Substitutions in an antibody Fv modelled against 4a-hydroxytetrahydrobiopterin dehydratase

The target was 4a-hydroxytetrahydrobiopterin dehydratase, an enzyme of pterin cofactor recycling. The site spanned an N-terminal helix, the loop after it and neighboring strands. All structures and effects on binding were computed from a model's assessment of the interface, not measured.

Target sequence: MLMNLAEISKRMQRLKGWALEQNSIEKIFEFSSFKRAINFVNQVADIAENKEHHPDMIISYRIVRLSLSTHSEKTVTEKDFEVAEEIDKISL

Starting Fv: VH: QVQLQQSRAELARPGASVKMSCKASGYSFLTYSIQWVKQRPGQALEWIGYIKAGLDEIKNNQKFKDKATLTADKSSSTAYMQLSSLTSDDSAVYYCARSTNPLDYWGQGTTLTVSS VL: DIVLTQSPAILSVTPGDSVSLSCRASQSVSIYLHWYQQRSHESPRLLITYALAPASGIPSRFSGNGSGTDFTLNINSVETEDFGMYFCQQGNQPPLTFGGGTKLEIK

Co-folded model of the target and the binder:
């Protein structure tokens, strides 16, 4: 259920541009327009619904900040990395 | 390819100020932080601070709070560091580096010499 | 501030030797410990992230282990291009801090 530190380190290596915070993994995305940012957010929403695991999202014009954590565990888990990896597959 | 191009070497007098630049290319400048690091021979590297231009966030090492001012120009993808009230202790090589948490790409360094 | 103590300060070896470099933190930094290489007259280069994970393009002879306060960088079968300085750096909490380095030099 919980990931050990070695697993976390290895999963961070597989991600592109994600930062490991104490209880979360986070990434900032930049887009050429607000509409492109919203389209990306809608694609993230589809992934989140399919995985039943939802990031926090902050949209500031053309900048989207995503944060993934597992609230019931108060840390990051396999689910956070699964969602992050799917998000990284989105064509920008 | 990710590249951080730093400004040329500086020669300055005590009491003066200098402003160094770090121009980012090959990635989206607003999606990573730029860290600033001081290197003097015989001493450990020292962290000066960072700027996250995409979040308008700056954090300074308390040791450098009154010495270094960090800014960025989003339109030119350039980070700046101004060092003020220079002394010989400020003579060092200064690096900028891109970061999420590790410092994954480093500029070539800017050498500052403060001479009396 | 979190102090990182590296040992040994100087490590003299012959190409082909395997070596271990130590980094010890004054308090836990969890896995927020990164390793860098700096060859003479060059900028630092990221080798190992989060204690264990090689950075992109790093030869497999480099590996890291540890967590908390005790960390090791291993170089299996040192090559001539590996001589230079090695630094650890903690990213657990500000201010970010660096170890004093280990110089890897030819015997």
């Amino acid at each position: 259920m919980l990931m050990n530190l070695a697993e976390i380190s290895k999963r961070m290596q597989r991600l592109k541009g994600w930062a490991l915070e104490q209880n979360s993994i986070e990434k900032i995305f930049e887009f050429s327009s607000f509409k492109r940012a919203i389209n990306f957010v809608n694609q993230v929403a589809d992934i989140a619904e399919n995985k039943e695991h939802h990031p926090d999202m902050i949209i500031s014009y053309r900048i989207v900040r995503l944060s993934l954590s597992t609230h019931s565990e108060k840390t990051v888990t396999e689910k956070d990395f699964e969602v992050a990896e799917e998000i990284d597959k989105i064509s920008l | 390819q990710v590249q951080l191009q730093q400004s040329r070497a500086e020669l300055a007098r005590p009491g003066a100020s200098v402003k160094m630049s770090c121009k980012a290319s090959g990635y989206s400048f607003l999606t990573y932080s730029i860290q600033w690091v001081k290197q003097r021979p015989g001493q450990a590297l020292e962290w000066i601070g960072y700027i996250k231009a995409g979040l308008d966030e700056i954090k300074n090492n308390q040791k450098f709070k009154d010495k270094a001012t960090l800014t960025a120009d989003k339109s030119s993808s350039t980070a700046y560091m101004q060092l003020s009230s220079l002394t010989s202790d400020d003579s060092a090589v200064y690096y900028c580096a891109r970061s999420t948490n590790p410092l994954d790409y480093w500029g070539q360094g800017t050498t500052l010499t403060v001479s009396s | 501030d979190i102090v990182l103590t590296q040992s040994p300060a100087i490590l003299s070896v012959t190409p082909g030797d395997s070596v271990s470099l130590s980094c010890r933190a004054s308090q836990s930094v969890s896995i927020y410990l990164h390793w860098y290489q700096q060859r003479s007259h060059e900028s630092p280069r990221l080798l190992i992230t989060y204690a264990l994970a090689p950075a992109s393009g790093i030869p497999s002879r480099f590996s890291g282990n540890g967590s908390g306060t005790d960390f090791t960088l291993n170089i299996n079968s040192v090559e001539t291009e590996d001589f230079g300085m090695y630094f650890c750096q903690q990213g657990n909490q500000p201010p970010l801090t660096f170890g004093g380095g280990t110089k890897l030099e030819i015997k």

Numbering is sequential along each chain. Initially, the light chain lay against the target's helix and loop, and the heavy chain against the loop and strands. Each round was built on and compared with the parent, the best design up to that point.

In round 1, heavy-chain Thr100→Asn + light-chain Tyr32→His + light-chain Ala53→Thr gave a predicted gain and became the parent. Thr100 had only rested against target Gly17, Trp18 and Ala19, whereas Asn hydrogen-bonded to the Gly17 and Trp18 backbone. Thr53 kept alanine's contact with target Gln13 and added hydrogen bonds to Ser9. His32 lay against target Leu20 and Glu21 without tyrosine's bond to the Glu21 backbone. Pairing small polar side chains with exposed backbone plausibly helped, though no substitution was isolated.

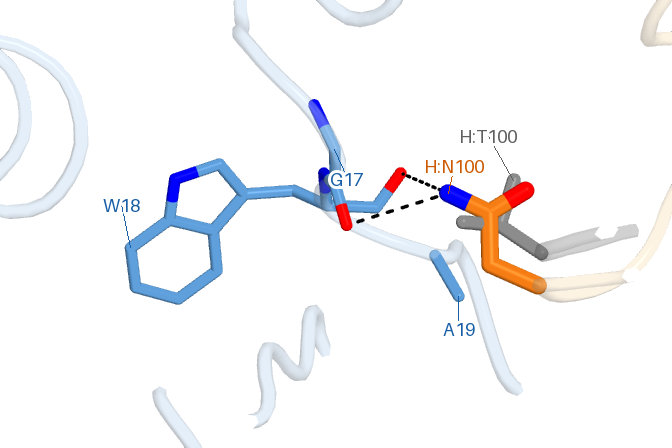
Heavy-chain Thr100→Asn beside target Gly17, Trp18 and Ala19, with the old side chain gray, the new one orange and the target's residues blue. These views use one predicted model apiece and draw its polar contacts as dashes; the text follows the consensus of the predictions, so the two can differ.

Round 2, heavy-chain Thr31→Met + light-chain Ile31→Gln + light-chain Thr53→Leu, was computed to be unfavorable. Light-chain Ile31 had covered target Leu5, Ile8, Ser9 and Leu20, a largely hydrophobic patch, but the polar Gln reached only the leucines. Leu53, lacking a hydroxyl, gave up the hydrogen bonds to target Ser9. Heavy-chain Met31 kept threonine's contacts.

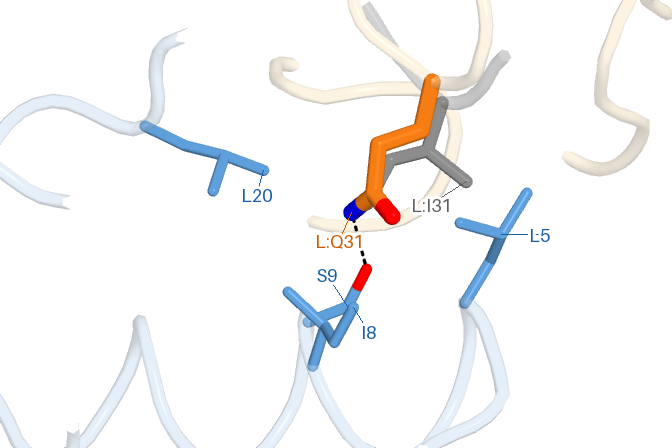
Light-chain Ile31→Gln with target Leu5, Ile8, Ser9 and Leu20.

Heavy-chain Leu30→Phe + light-chain Ile31→Val + light-chain Leu52→Arg produced a predicted loss in round 3. Val31 retained only target Leu5, suggesting that hydrophobicity without isoleucine's reach was insufficient. Arg52 stayed on target Ser9 but left Ala6, while Phe30 met target Glu30 and Ile63 just as leucine had.

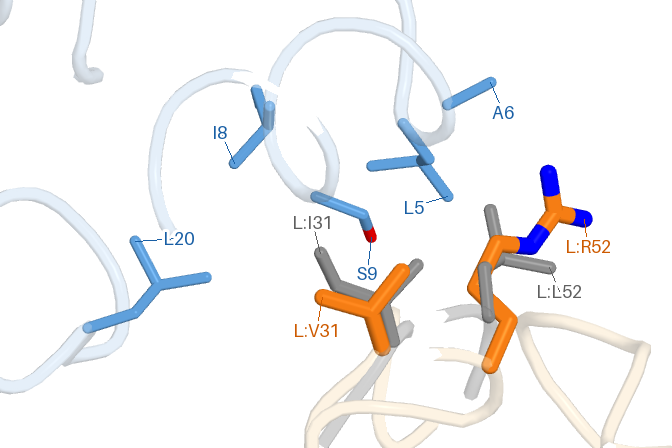
Light-chain Ile31→Val and Leu52→Arg with target Leu5, Ala6, Ile8, Ser9 and Leu20.

Round 4 combined heavy-chain Ser28→Gln + heavy-chain Gly54→Tyr + light-chain Ser30→Phe and was computed to be neutral, so the parent was kept. Gln28 bonded to the backbone of target Glu30, in place of serine's bond to that residue. Tyr54 and Phe30, replacing residues that only grazed the target, settled on its Ile28 and Leu5, respectively. Heavy-chain Leu55 lost target Ile28, however, so the added bulk may have traded one contact for another.

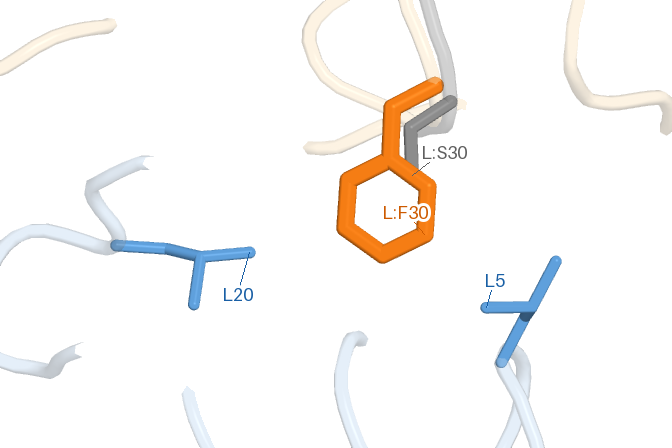
Light-chain Ser30→Phe near target Leu5 and Leu20.

A predicted loss followed heavy-chain Thr31→Ile + light-chain Tyr50→Met + light-chain Thr53→His in round 5. Tyr50 had lain against target Ser9, Met12 and Leu20, hydrogen-bonding to the Leu20 backbone and, through its own backbone, to Ser9. Met preserved only the hydrophobic contacts with Met12 and Leu20. Because heavy-chain Ile31 kept threonine's contacts and His53 still bonded to target Ser9, the missing tyrosine was the likeliest cause.

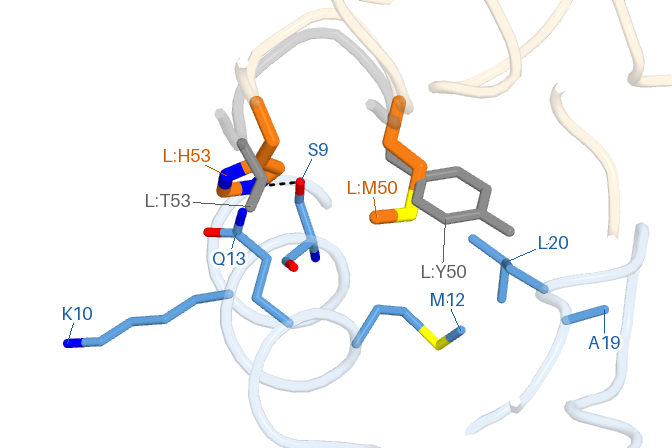
Light-chain Tyr50→Met and Thr53→His with target Ser9, Met12, Gln13 and Leu20.

In round 6, heavy-chain Gly54→Leu + heavy-chain Asn100→Val + light-chain Tyr50→Leu was computed to be unfavorable. The side chains of Val100 and Leu50 could not hydrogen-bond, and the links to the target backbone at Gly17, Trp18 and Leu20 disappeared. New packing of Leu54 on target Ile28 and Ile63 apparently did not compensate, and neighboring heavy-chain residues lost their contacts with both.

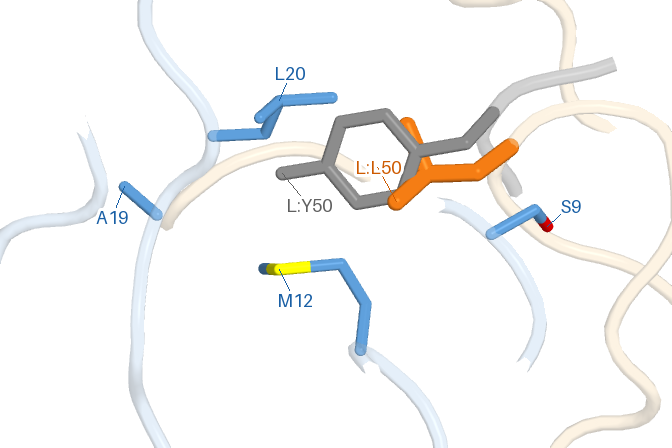
Light-chain Tyr50→Leu with target Ser9, Met12, Ala19 and Leu20.

Round 7, heavy-chain Leu30→Arg + heavy-chain Thr31→Val + light-chain Tyr50→Phe, gave a large predicted loss. Phe50 differed from tyrosine only by the hydroxyl, yet retained just the packing on target Leu20, suggesting that the hydroxyl helped seat the ring. Arg30 formed a salt bridge with target Glu30 but also approached the like-charged target Arg62. Val31 kept threonine's contacts.

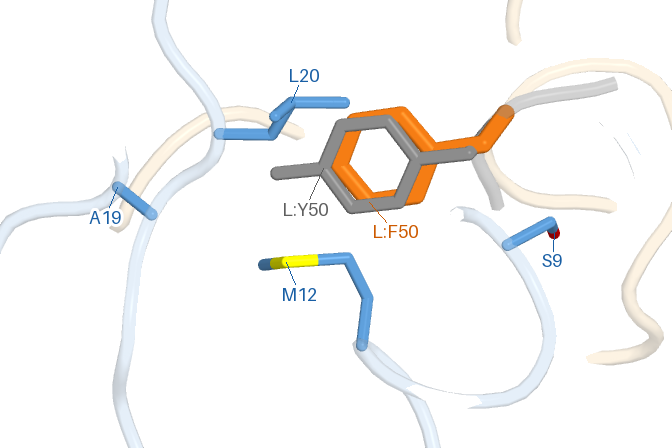
Light-chain Tyr50→Phe with target Ser9, Met12, Ala19 and Leu20.

For heavy-chain Ser28→Lys + heavy-chain Thr31→Met + light-chain His32→Phe, round 8 returned a predicted loss. Despite its complementary charge, Lys28 only brushed target Glu30, to which serine had hydrogen-bonded. Met31 again matched threonine's contacts. Phe32 added target Gln22 to histidine's partners, but the adjacent light-chain Ile31 slipped off target Ile8 and Ser9.

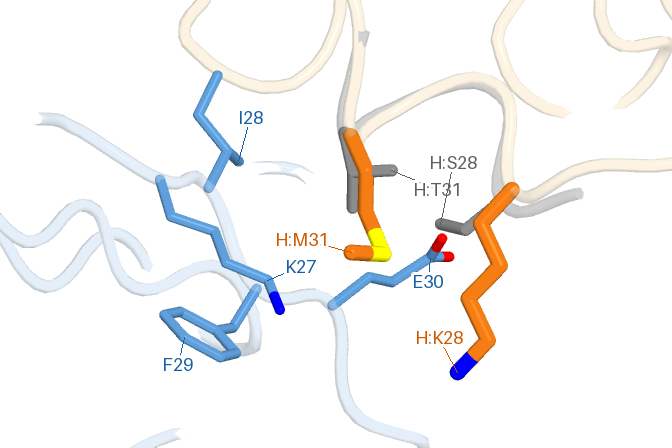
Heavy-chain Thr31→Met and Ser28→Lys with target Lys27, Ile28, Phe29 and Glu30.

Heavy-chain Asn100→Arg + light-chain Ile31→Glu + light-chain Leu52→Phe was computed to be strongly unfavorable in round 9. Arg100 held target Gly17 but lost Trp18 and Ala19. Glu31 brought a charge to the hydrophobic patch and kept only target Leu5. Phe52 scarcely reached target Ser9, and light-chain Tyr50 lost Ser9 and Met12. The hold on the helix seemed broadly weakened, with no single substitution clearly responsible.

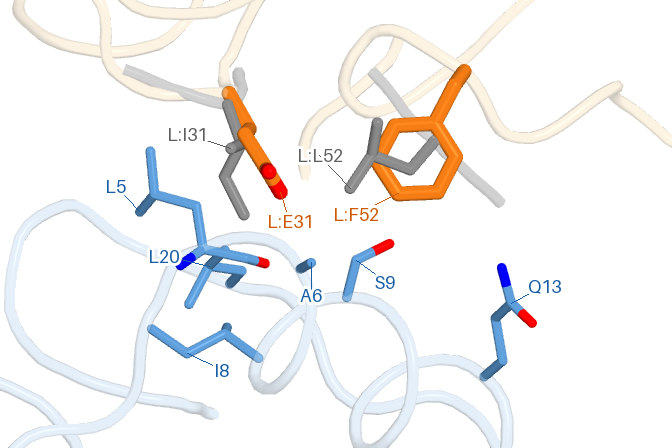
Light-chain Ile31→Glu and Leu52→Phe with target Leu5, Ala6, Ile8, Ser9 and Leu20.

Round 10 introduced heavy-chain Leu55→Asp + heavy-chain Asn100→Asp, a large predicted loss. The variant could not be placed reliably on the target, so its contacts were unknown. Leu55 had packed against target Ile28 and Arg65, which a short carboxylate would cover poorly. Asp100 also lacked the amide donor with which asparagine could bond to backbone carbonyls.

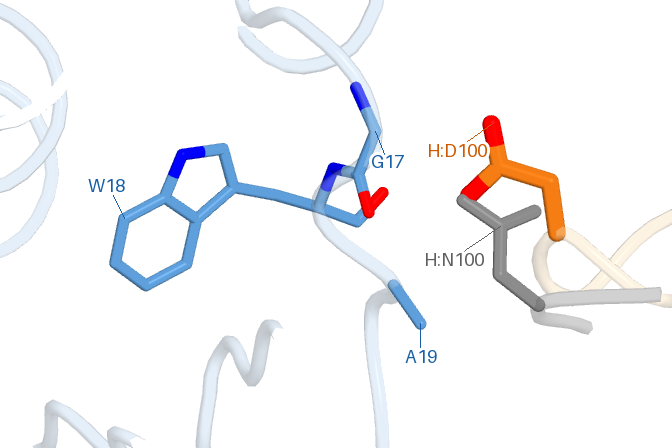
Heavy-chain Asn100→Asp, overlaid on the parent's pose, with target Gly17, Trp18 and Ala19.

In round 11, heavy-chain Leu30→Ala + heavy-chain Glu57→Lys was computed to be favorable and was carried forward. Ala30 kept target Glu30 and released Ile63. Heavy-chain Thr31 exchanged packing on target Ile28 and Phe29 for contact with Lys27 and a hydrogen bond to the Ile28 backbone. Heavy-chain Tyr32 bonded to the target Gly17 backbone, while heavy-chain Ser28 lost its bond to target Glu30. The smaller residue may have let this binder loop resettle. Neither Glu57 nor Lys57 touched the target steadily, leaving that substitution's role unexplained.

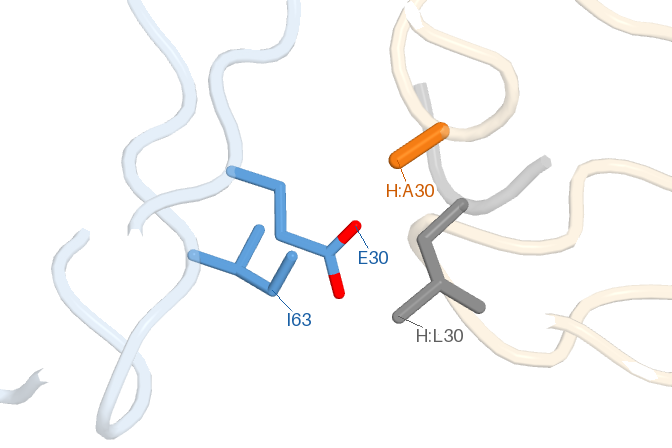
Heavy-chain Leu30→Ala with target Glu30 and Ile63.

Round 12, heavy-chain Ala30→Pro + heavy-chain Asn100→Arg + light-chain Thr49→Ile, brought a predicted loss. Pro30 still touched target Glu30, but heavy-chain Thr31 and Tyr32 lost their newly acquired hydrogen bonds, possibly because proline constrained the loop. Arg100 left target Trp18 and bonded to the backbone of Gly17 and Ile28. Ile49 kept its backbone bond to target Ser9 and added contact with Gln13.

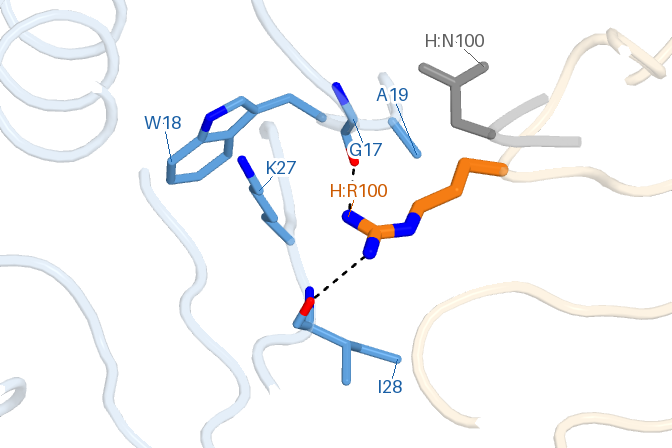
Heavy-chain Asn100→Arg with target Gly17, Trp18, Ala19, Lys27 and Ile28.

A large predicted loss accompanied heavy-chain Gly54→Phe + light-chain His32→Arg + light-chain Tyr50→His in round 13. No dependable binding geometry emerged. The parent's His32 and Tyr50 both lay on target Leu20, so a long cation and a smaller, more polar ring may have disturbed the same spot. The effect of Phe54, where glycine had skimmed target Ile28 and Ile63, could not be separated.

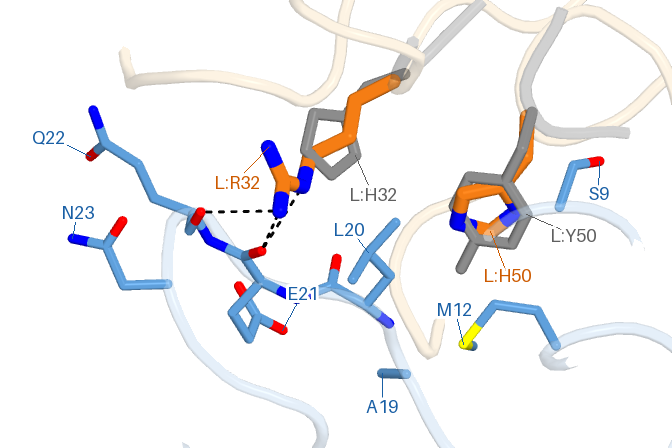
Light-chain Tyr50→His and His32→Arg with target Ser9, Met12, Leu20, Glu21 and Gln22.

Heavy-chain Thr31→Tyr + light-chain Asn92→Thr, in round 14, was computed to be strongly unfavorable. The complex was too uncertain for contacts to be assigned. Thr31 had hydrogen-bonded to the target Ile28 backbone and Asn92 to target Gln22. A bulky ring and a shorter polar side chain, respectively, might not have reproduced those bonds.

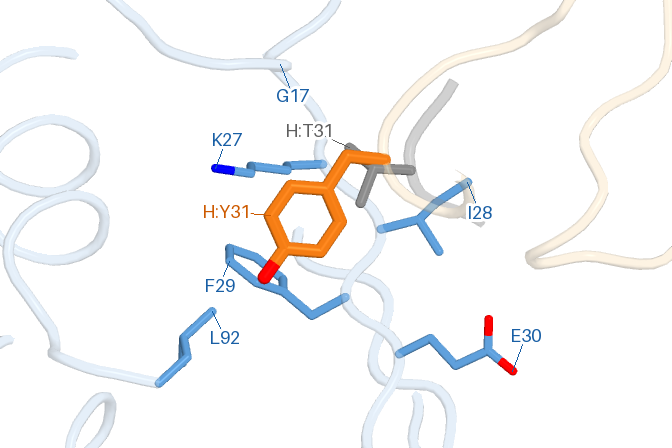
Heavy-chain Thr31→Tyr with target Gly17, Lys27, Ile28, Phe29 and Glu30.

Round 15 tested heavy-chain Thr31→Gln + light-chain Tyr50→Met + light-chain Ser56→Leu and yielded a large predicted loss. Here too the pose was unresolved. Met50 removed the hydroxyl directed at the target Leu20 backbone, and Gln31 may have been too long for threonine's place beside target Lys27 and Ile28. Ser56 had been only marginally in contact with target Gln13.

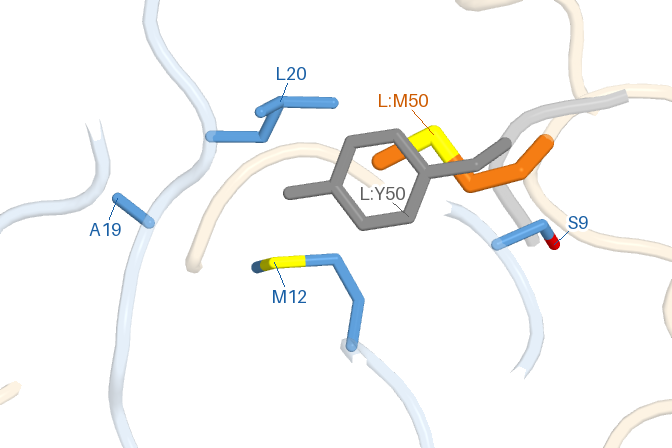
Light-chain Tyr50→Met with target Ser9, Met12, Ala19 and Leu20.

In round 16, light-chain Tyr50→Thr + light-chain Leu52→Gln was computed to be strongly unfavorable. Thr50 hydrogen-bonded to target Ser9 but reached neither Met12 nor Leu20, suggesting that a hydroxyl without the ring could not bridge helix and loop. Gln52 kept target Ala6 and lost leucine's packing on Ser9.

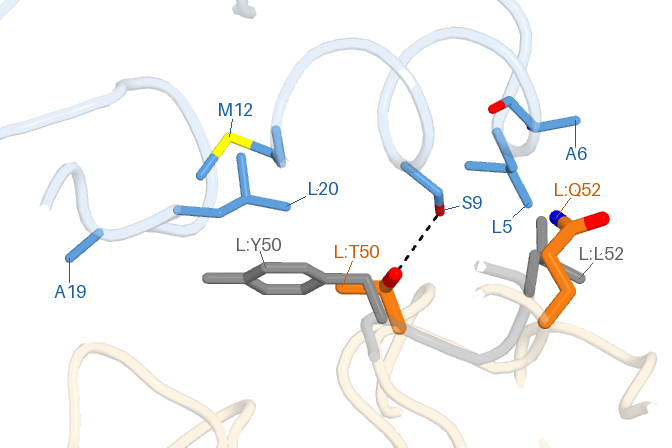
Light-chain Tyr50→Thr and Leu52→Gln with target Ala6, Ser9, Met12 and Leu20.

Light-chain Leu33→Phe + light-chain Leu52→Phe + light-chain Pro94→Thr gave a predicted gain in round 17 and became the parent. Phe52 extended leucine's coverage of target Ala6 and Ser9 to Leu5. The same substitution had made little contact in round 9, so the ring may have needed an intact light-chain Ile31 nearby to lie along the helix. Positions 33 and 94 had no stable target contact before or after, although indirect contributions remained possible.

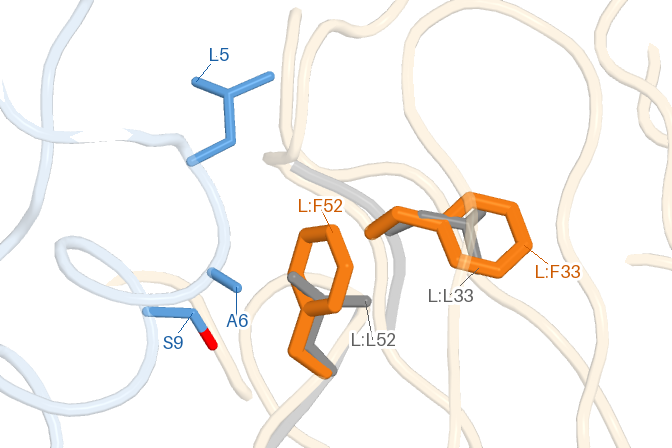
Light-chain Leu52→Phe and Leu33→Phe, shown with target Leu5, Ala6 and Ser9.

Round 18, heavy-chain Gly54→Glu + heavy-chain Asn100→Ser + light-chain His32→Tyr, resulted in a predicted loss. Glu54 touched target Ile63 but placed its negative charge near target Glu30. The shorter Ser100 kept only target Gly17, losing the hydrogen bond to Trp18. Tyr32 bonded to the backbone of target Glu21 as well as Leu20, but light-chain Tyr50 lost its own bond to Leu20.

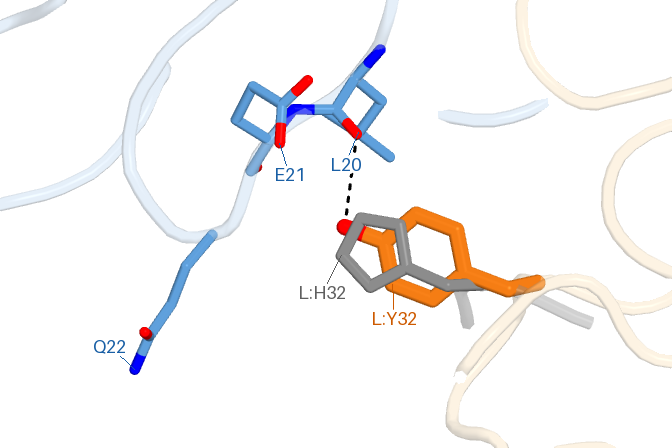
Light-chain His32→Tyr with target Leu20, Glu21 and Gln22.

The best design overall came from round 17. It had a confidently modelled interface and a large predicted gain over the start. It carried heavy-chain Leu30→Ala + Glu57→Lys + Thr100→Asn and light-chain Tyr32→His + Leu33→Phe + Ala53→Thr + Leu52→Phe + Pro94→Thr.

Final Fv: VH: QVQLQQSRAELARPGASVKMSCKASGYSFATYSIQWVKQRPGQALEWIGYIKAGLDKIKNNQKFKDKATLTADKSSSTAYMQLSSLTSDDSAVYYCARSNNPLDYWGQGTTLTVSS VL: DIVLTQSPAILSVTPGDSVSLSCRASQSVSIHFHWYQQRSHESPRLLITYAFTPASGIPSRFSGNGSGTDFTLNINSVETEDFGMYFCQQGNQTPLTFGGGTKLEIK

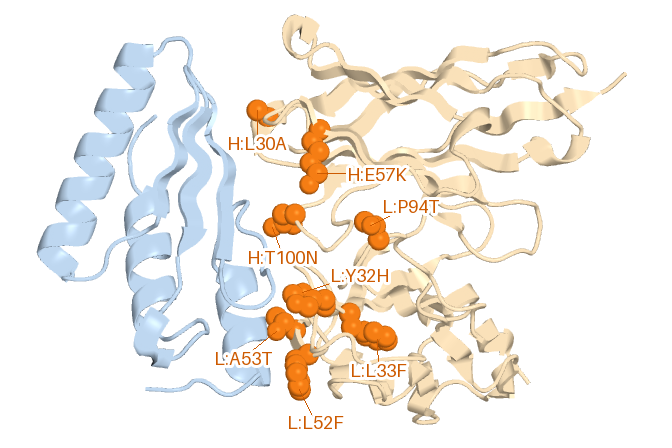
The final complex, with the target pale blue, the binder pale orange and side chains that differ from the start as orange spheres.

The predictions favored hydrophobic coverage of the target's helix together with hydrogen bonds to its exposed backbone, although substitutions were always assessed in groups. In the light chain, this meant Ile31 over target Leu5, Ile8 and Leu20, Phe52 along the helix, and the small polar Thr53 at target Ser9. Tyr50 supplied both a ring for target Met12 and Leu20 and a hydroxyl for the Leu20 backbone, and every set that replaced it was computed to be unfavorable. His32 and Asn92 provided polar partners for the target loop from Leu20 to Gln22.

In the heavy chain, the predictions favored the neutral amide of Asn100 at target Gly17 and Trp18, a small Ala30, and Thr31 and Tyr32 bonded to the target backbone at Ile28 and Gly17. Leu55 covered target Ile28, and framework Lys74 paired with target Glu30. They argued against shorter or polar residues at light-chain 31, charge at heavy-chain 100, acidic residues at heavy-chain 54 or 55, and exchanging hydrogen-bonding side chains for hydrophobic bulk.